# Tuning a minibinder for a phage gp6-like head-tail connector protein

The target is a phage gp6-like head-tail connector protein from Alphaproteobacteria.

Target sequence: MRRTIVQPASLAGEPLGELKSWLGITRPADDTMLVALLEASHALCEAFTGRVPLAQLVEEELPFLGGAHDLAVEPVRALVSVEEIADDATRLPLAGEDYDFAIAAGGRARISFSSRGDGRTLAVRVEAGIAADWASLPPPLRQGIIRLAAHHFRERDRPAEARSAQAGVAAPASVTALWLPWRVRKLA

Starting binder sequence: MTEEEKILAKAVLKIANEALEERDKLVEEGMDEDEAIVKAFSEAMYKLMDYYKEVRKELKKKKQ

A model of the two together, with the target as the first chain:
């Protein structure tokens, strides 16, 4: 199952301002690097927790076959579209009567098909994320994203061998401790 | 967006995807998944920083 980010979360507004405040920076000279670090920190938060922190528009591909299929991305906030990808790569909306879409209380989404389907690729597009905006993101998630970005910004001039010699600095456990309560529980 | 911003936005996407591959490699080699995630993404953030320095250096040359 392949996932594509159709529209990523923006980290250039409030998140950038908060990071700059944390670092004591008022000038814009490093804004581009700071946003890039925030984007990478946000991606790590997703990888660690198994949940998208800020809402993004994502698309998952799955085969149009009968039965039920769980989306990998969570938490799903809304279904946007279900399209069949034809052999020539054109996209045709799947009729609403051909599928059932459900979002469980924890944000896990499932799509079920009433027919066997034709085995073509379906593109299921959803909005997914814990929070719709930065202000609504739980404070520990915000703090971890900010601290990780700030840590690497402060380390920007250190030589590579010094980074490797300080493995504890490369893996800031205090950040992952802040994120741990949001981590998706493993089943089985 | 400035040229710098475009270059770095593409780099973030590329480096994030590479970090997920490195995580999978580390797990296959026996590393705990939690440790592998943190290691791979921390290395990706350092790689991003090093790449940023090269981008700034190249853009500075063009302005001279």
């Amino acid at each position: 199952m392949r996932r594509t980010i159709v529209q990523p979360a923006s980290l250039a507004g409030e998140p950038l301002g908060e990071l700059k405040s944390w670092l004591g920076i008022t000038r814009p000279a490093d804004d581009t690097m700071l946003v890039a670090l925030l984007e990478a920190s946000h991606a790590l938060c997703e990888a660690f927790t198994g949940r998208v922190p800020l809402a993004q528009l994502v698309e998952e591909e799955l085969p149009f076959l009968g039965g039920a299929h769980d989306l990998a991305v969570e938490p799903v906030r809304a279904l946007v579209s279900v399209e069949e990808i034809a052999d020539d790569a054109t996209r045709l909306p799947l009729a609403g009567e051909d599928y059932d879409f459900a979002i469980a209380a924890g944000g896990r989404a499932r799509i079920s098909f009433s027919s066997r389907g034709d085995g073509r690729t379906l593109a299921v597009r959803v909005e997914a994320g814990i929070a719709a905006d930065w202000a609504s993101l739980p404070p520990p998630l915000r703090q971890g994203i900010i601290r990780l970005a700030a840590h690497h910004f402060r380390e920007r001039d250190r030589p590579a061998e010094a980074r490797s010699a300080q493995a504890g600095v490369a893996a800031p456990a205090s950040v992952t401790a802040l994120w741990l309560p949001w981590r998706v529980r493993k089943l089985a | 967006m400035t040229e710098e911003e475009k270059i770095l936005a593409k780099a973030v996407l590329k480096i994030a995807n590479e970090a997920l591959e490195e995580r999978d490699k580390l797990v296959e080699e026996g590393m705990d998944e939690d440790e592998a995630i943190v290691k791979a993404f921390s290395e990706a953030m350092y790689k991003l920083m090093d790449y940023y320095k090269e981008v700034r250096k190249e853009l500075k040359k063009k302005k001279q």

All structures and effects described here come from a structural model, so they are plausible predictions that no experiment has checked.

## Trial 1: S42K

Q: In the starting design, our baseline, S42 on the binder's second helix hydrogen-bonds to target H152. Would S42K be predicted to mature affinity?

A: No, predicted affinity erodes sharply, and the binder can no longer be placed reliably on the target. Lysine's long, positively charged side chain may be a poor partner for this histidine. The baseline stays.

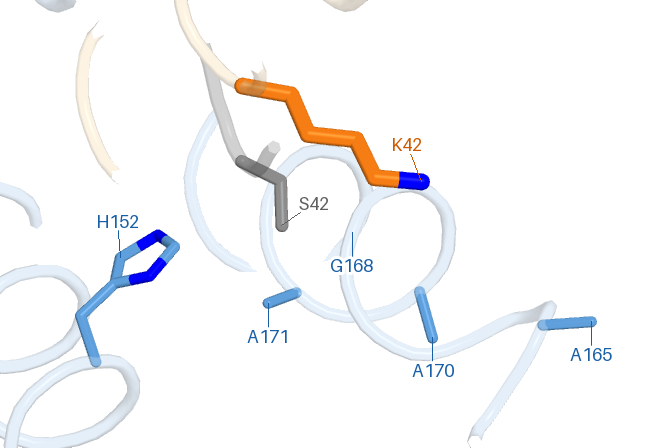
S42K near target H152, G168 and A171, with the old side chain gray, the new one orange and target residues blue. These views use one predicted model apiece and draw its polar contacts as dashes; the discussion ignores those that don't recur across predictions.

## Trial 2: D34N+M45Q

Q: On the second helix, binder D34 forms a salt bridge with target R183, while binder M45 nestles among target L37, A40, S41, L148 and H152. Does the D34N+M45Q variant gain or lose predicted affinity?

A: It loses a great deal, and no dependable binding arrangement emerges. Asparagine removes the charge that paired with arginine, and glutamine brings a polar amide to a largely hydrophobic pocket. Either could be responsible, and both are discarded.

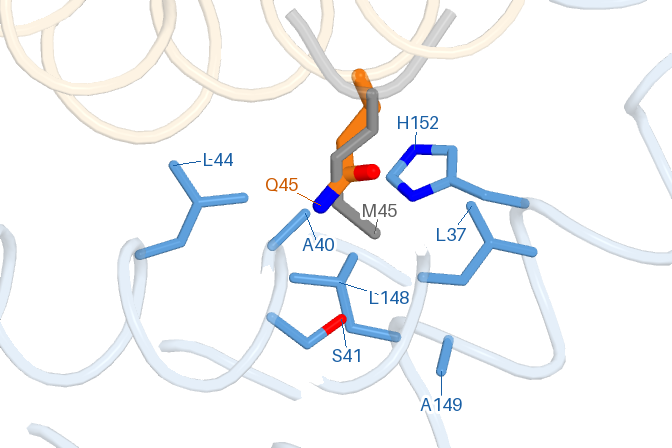
M45Q among target L37, A40, S41, L148 and H152.

## Trial 3: Y46E+M49F

Q: Further along that helix, binder Y46 lies against target H152, E155 and R163, and binder M49 against target M33, L37 and R156. Would Y46E+M49F strengthen the modelled grip?

A: No, the modelled grip is far weaker, and the binder's position becomes uncertain. Glutamate gives up a broad ring and may repel target E155, while rigid phenylalanine may not fit where methionine could bend. Their effects cannot be separated, and neither is kept.

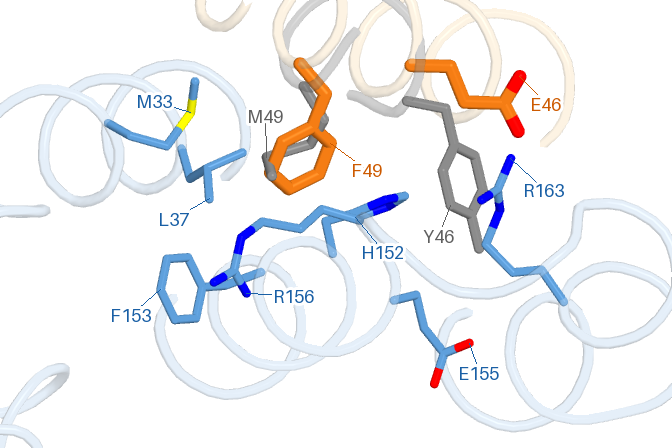
M49F and Y46E near target M33, L37, H152, E155, R156 and R163.

## Trial 4: M49G

Q: Binder M49, which touches target M33, L37 and R156, now changes alone. Is the binder predicted to improve with M49G?

A: It appears not; predicted binding worsens greatly. G49 only grazes target M33. Removing the side chain probably leaves a hydrophobic gap, and glycine may also loosen the helix. M49 stays.

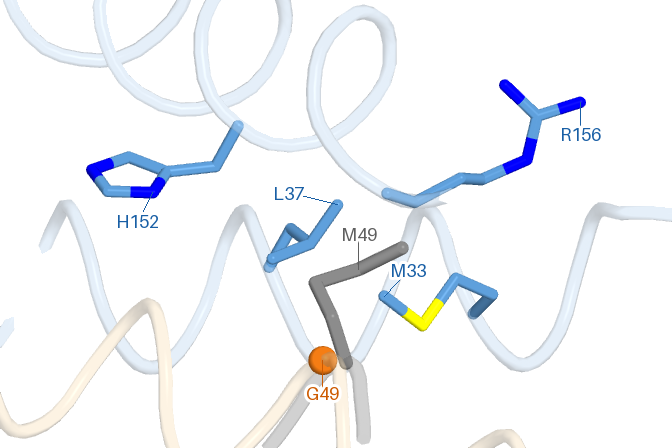
M49G beside target M33, L37, H152 and R156.

## Trial 5: A16V

Q: A16, on the binder's first helix, makes only glancing contact with target A43. What would you expect from A16V?

A: Expect stronger binding, probably. V16 now rests properly against target A43. Alanine on both sides likely left spare room, which valine's extra methyl groups fill. A16V joins the baseline.

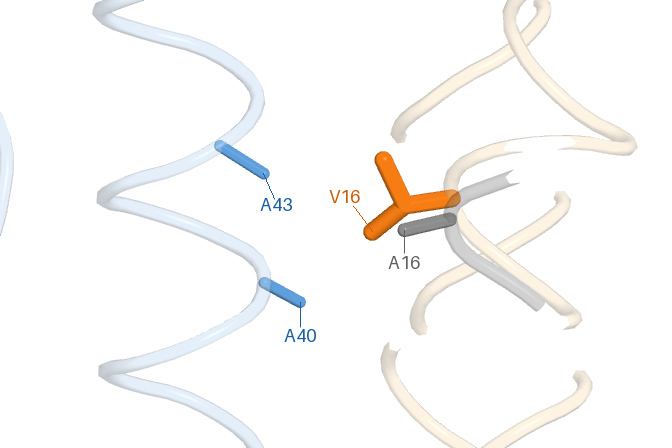
A16V facing target A40 and A43.

## Trial 6: Y46F

Q: Binder Y46 presses against target H152, E155 and R163. Would Y46F count as an affinity-maturing replacement in the model?

A: No, predicted affinity stays about flat. F46 touches the same residues, suggesting that the ring supplies the contact and tyrosine's hydroxyl adds little. The baseline keeps Y46.

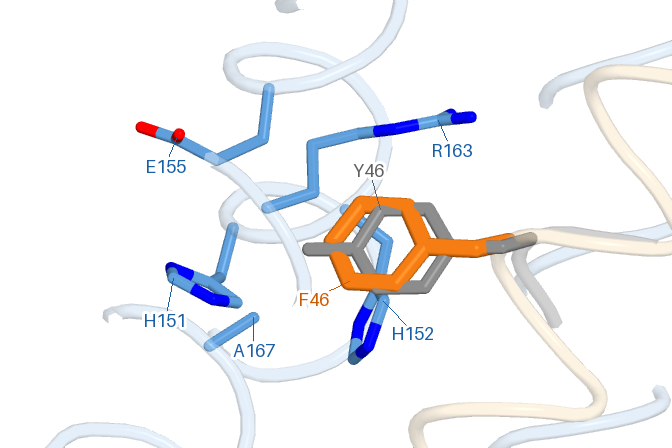
Y46F alongside target H151, H152, E155 and R163.

## Trial 7: F41V

Q: F41, on the binder's second helix, covers target A43, L44 and A47. Does the F41V variant gain or lose computed affinity?

A: It loses computed affinity by a wide margin. V41 touches target L44 and L148, and the interface rearranges. Binder V12 reaches target A40, binder L20 reaches target A47, and binder E33 pairs with target R183. Meanwhile binder L8, S42 and K53 lose their respective links to target T32, H152 and D157.

Valine is hydrophobic but probably too small to replace the ring, so the binder settles differently, and the new contacts do not compensate. F41 stays.

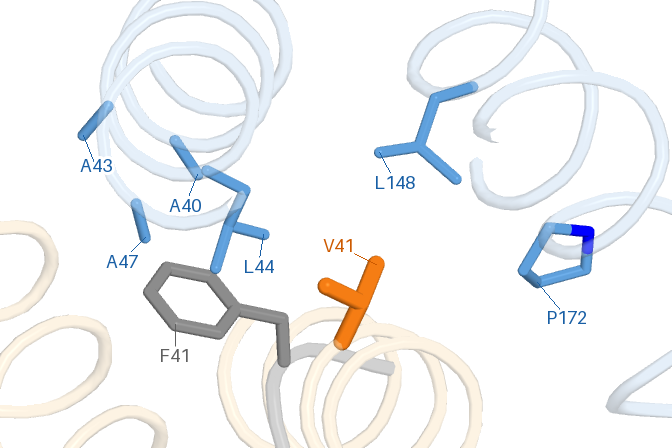
F41V near target A43, L44, A47 and L148.

## Trial 8: V12K

Q: V12, on the binder's first helix, sits against target A36. Would V12K tighten the predicted grip?

A: No, the predicted grip weakens. This happens even though K12 lies against target E39 and forms a salt bridge with it, and binder S42 gains a backbone hydrogen bond to target H152. A charge pair that competes with water may be worth less than the snug nonpolar contact it replaces. V12 stays.

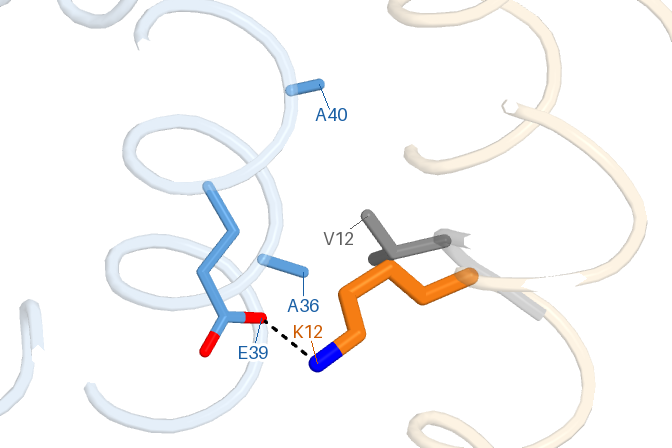
V12K beside target A36, E39 and A40.

## Trial 9: V38L

Q: V38, on the binder's second helix, touches target P172. Does the model find the binder improved by V38L?

A: It appears so, with stronger predicted binding. L38 keeps target P172 and extends to A173. Leucine's longer reach probably covers more of this nonpolar patch, and it also suits a helix better than valine does. V38L enters the baseline.

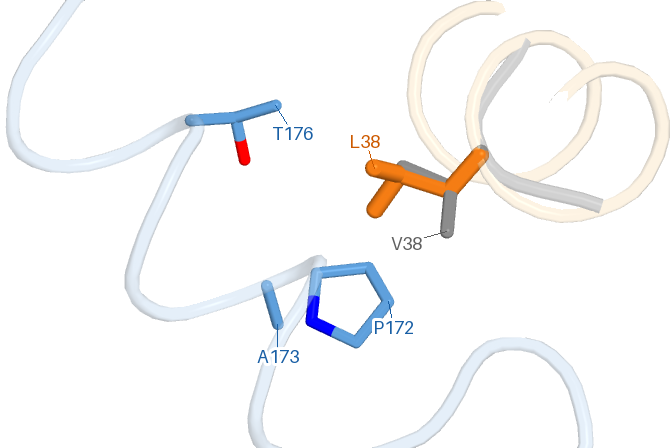
V38L next to target P172, A173 and T176.

## Trial 10: I37L+Y52N

Q: Toward opposite ends of the second helix, binder I37 contacts target L44 and F48, and binder Y52 contacts target T32 and M33. What would you expect from I37L+Y52N?

A: Expect tighter binding, most likely. Binder L37 adds target A47 to its neighbours, while binder N52 retains only target M33. Elsewhere, binder L38 gains target L44 and binder K53 gains target M33, though binder F41 leaves target A47 and binder L48 leaves target A36.

Leucine's branching may fit its patch better, or losing the bulky tyrosine may let the helix settle. Neither replacement can be credited alone, and both pass into the baseline.

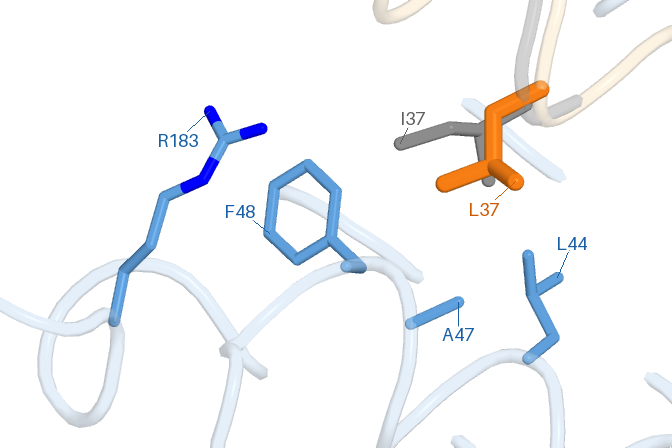
I37L near target L44, A47, F48 and R183.

## Trial 11: R56M

Q: Late in the second helix, binder R56 hydrogen-bonds to the backbone of target A29 and forms a salt bridge with target D30. Would R56M be expected to mature affinity?

A: No, predicted affinity erodes. M56 finds no lasting partner, and binder K53 slips away from target M33. Methionine offers neither a positive charge nor a hydrogen-bond donor, which this acidic loop seems to favor. R56 stays.

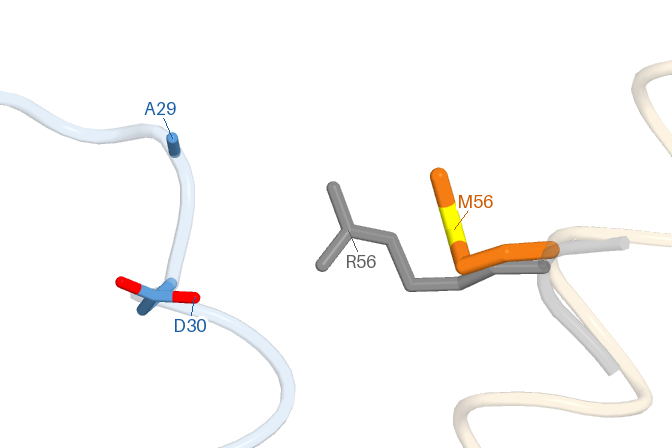
R56M by target A29 and D30.

## Trial 12: Y46F

Q: In the updated baseline, binder Y46 still meets target H152, E155 and R163. Does the Y46F variant gain or lose predicted affinity in this setting?

A: Neither; predicted affinity is essentially unchanged. F46 preserves those contacts, so the hydroxyl again looks dispensable. The baseline keeps tyrosine.

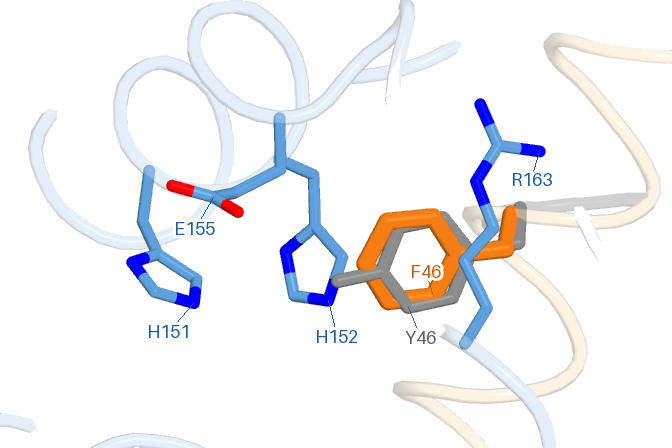
Y46F against target H151, H152, E155 and R163.

## Trial 13: S42H

Q: Binder S42 hydrogen-bonds to target H152. Would S42H strengthen the computed grip?

A: No, computed binding stays roughly where it was. H42 also hydrogen-bonds to target H152. Since histidine fits, bulk alone is unlikely to explain the S42K result; lysine's charge or shape is the likelier cause. The baseline keeps S42.

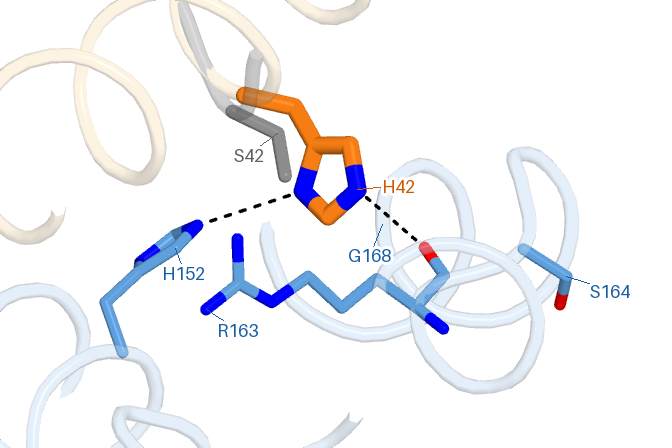
S42H near target H152, R163, S164 and G168.

## Trial 14: E22Y

Q: E22, on the binder's first helix, has no persistent contact with the target. Is the binder predicted to improve with E22Y?

A: It appears not; predicted binding hardly changes. Y22 does not engage the target either, so its ring likely has nothing to contribute. Binder L38 loses touch with target L44 at no evident cost. E22 stays.

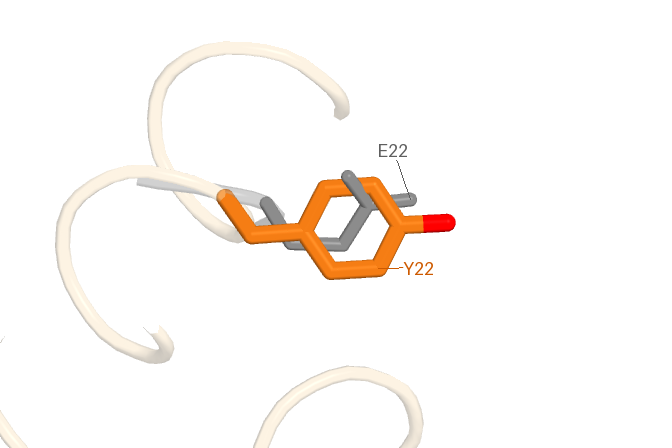
E22Y, with no target residue close enough to be drawn.

## Trial 15: S42H+K62R

Q: Binder S42 bonds to target H152, whereas K62, near the binder's C-terminus, has no regular partner on the target. What would you expect from S42H+K62R?

A: Expect roughly unchanged binding. H42 maintains the hydrogen bond, and R62 stays clear of the target. As S42H alone was neutral, swapping one positive residue for another at position 62 seems to add nothing. Neither is adopted.

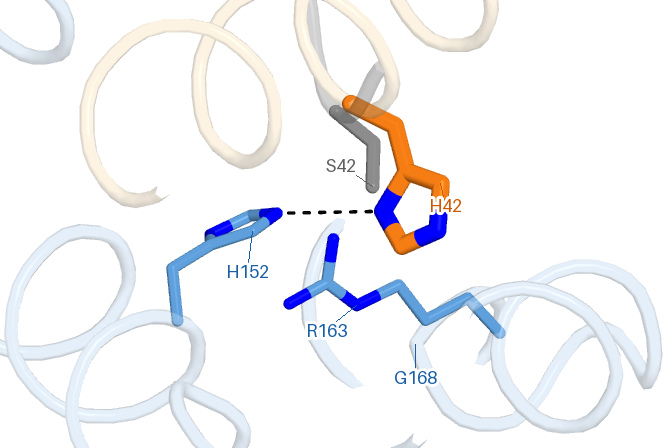
S42H beside target H152, R163 and G168.

## Trial 16: N52D

Q: Binder N52 rests against target M33. Would the model count N52D as affinity-maturing?

A: No, modelled affinity holds about level. D52 still touches target M33, although binder V12 loses contact with target E39. Aspartate resembles asparagine in shape, and its charge can probably remain in water. N52 stays.

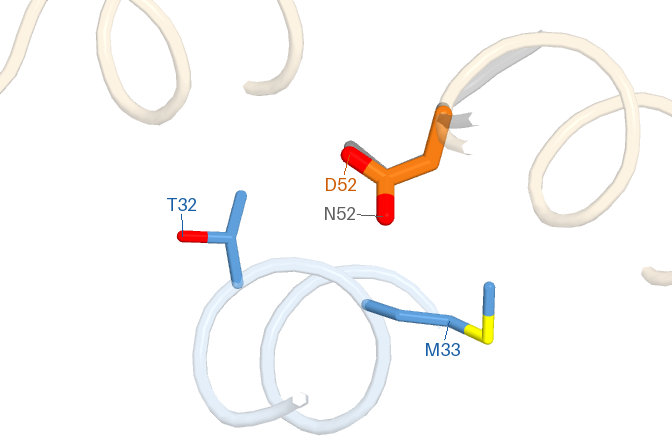
N52D near target T32 and M33.

## Trial 17: L37K

Q: Binder L37 sits against target L44, A47 and F48. Does the L37K variant gain or lose predicted affinity?

A: It loses heavily, and the model finds no convincing placement for the binder. Burying a charge against this hydrophobic patch is probably costly, and nearby target R183 may repel it. The binder keeps L37.

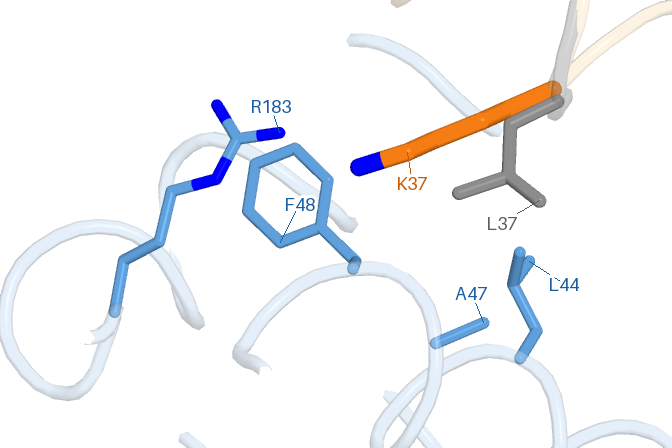
L37K overlaid on the baseline's pose, near target L44, A47, F48 and R183.

## The resulting design

The best design carries A16V+I37L+V38L+Y52N. It is predicted to bind far better than the starting design, and its interface is modelled with confidence.

Final binder sequence: MTEEEKILAKAVLKIVNEALEERDKLVEEGMDEDEALLKAFSEAMYKLMDYNKEVRKELKKKKQ

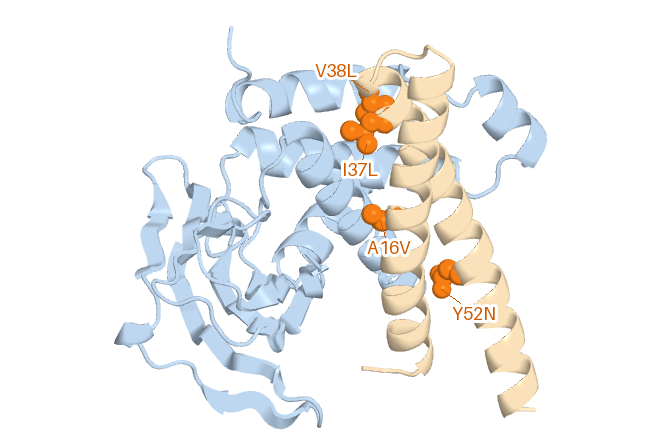
The whole final complex, with the target pale blue, the binder pale orange and side chains that differ from the start shown as orange spheres.

## What this target wants from a binder

The predictions favor a well-filled hydrophobic face, mostly on the binder's second helix. Binder L37 meets target L44, A47 and F48; binder L38 meets target L44, P172 and T176; and the large ring of binder F41 covers target A43 and L44. Binder M45 and M49 flank target L37 and H152, though M45 was never changed alone. On the first helix, valines at 12 and 16 suit target A36 and A43.

Around that face, the predictions favor serine or histidine at binder position 42 to hydrogen-bond with target H152, tyrosine or phenylalanine at 46, and arginine at 56 for target A29 and D30. Binder D34, D50 and K53 pair with target R183, R163 and D157, respectively, but their individual value is untested. Binder position 52 accepts asparagine or aspartate, while the replacements at 22 and 62 make little difference.

The predictions argue against lysine at binder positions 12, 37 and 42, against shrinking F41 or M49, and against losing the charged, hydrogen-bonding tip of R56. They favor modest improvements in nonpolar fit over trading a hydrophobic contact for a new salt bridge.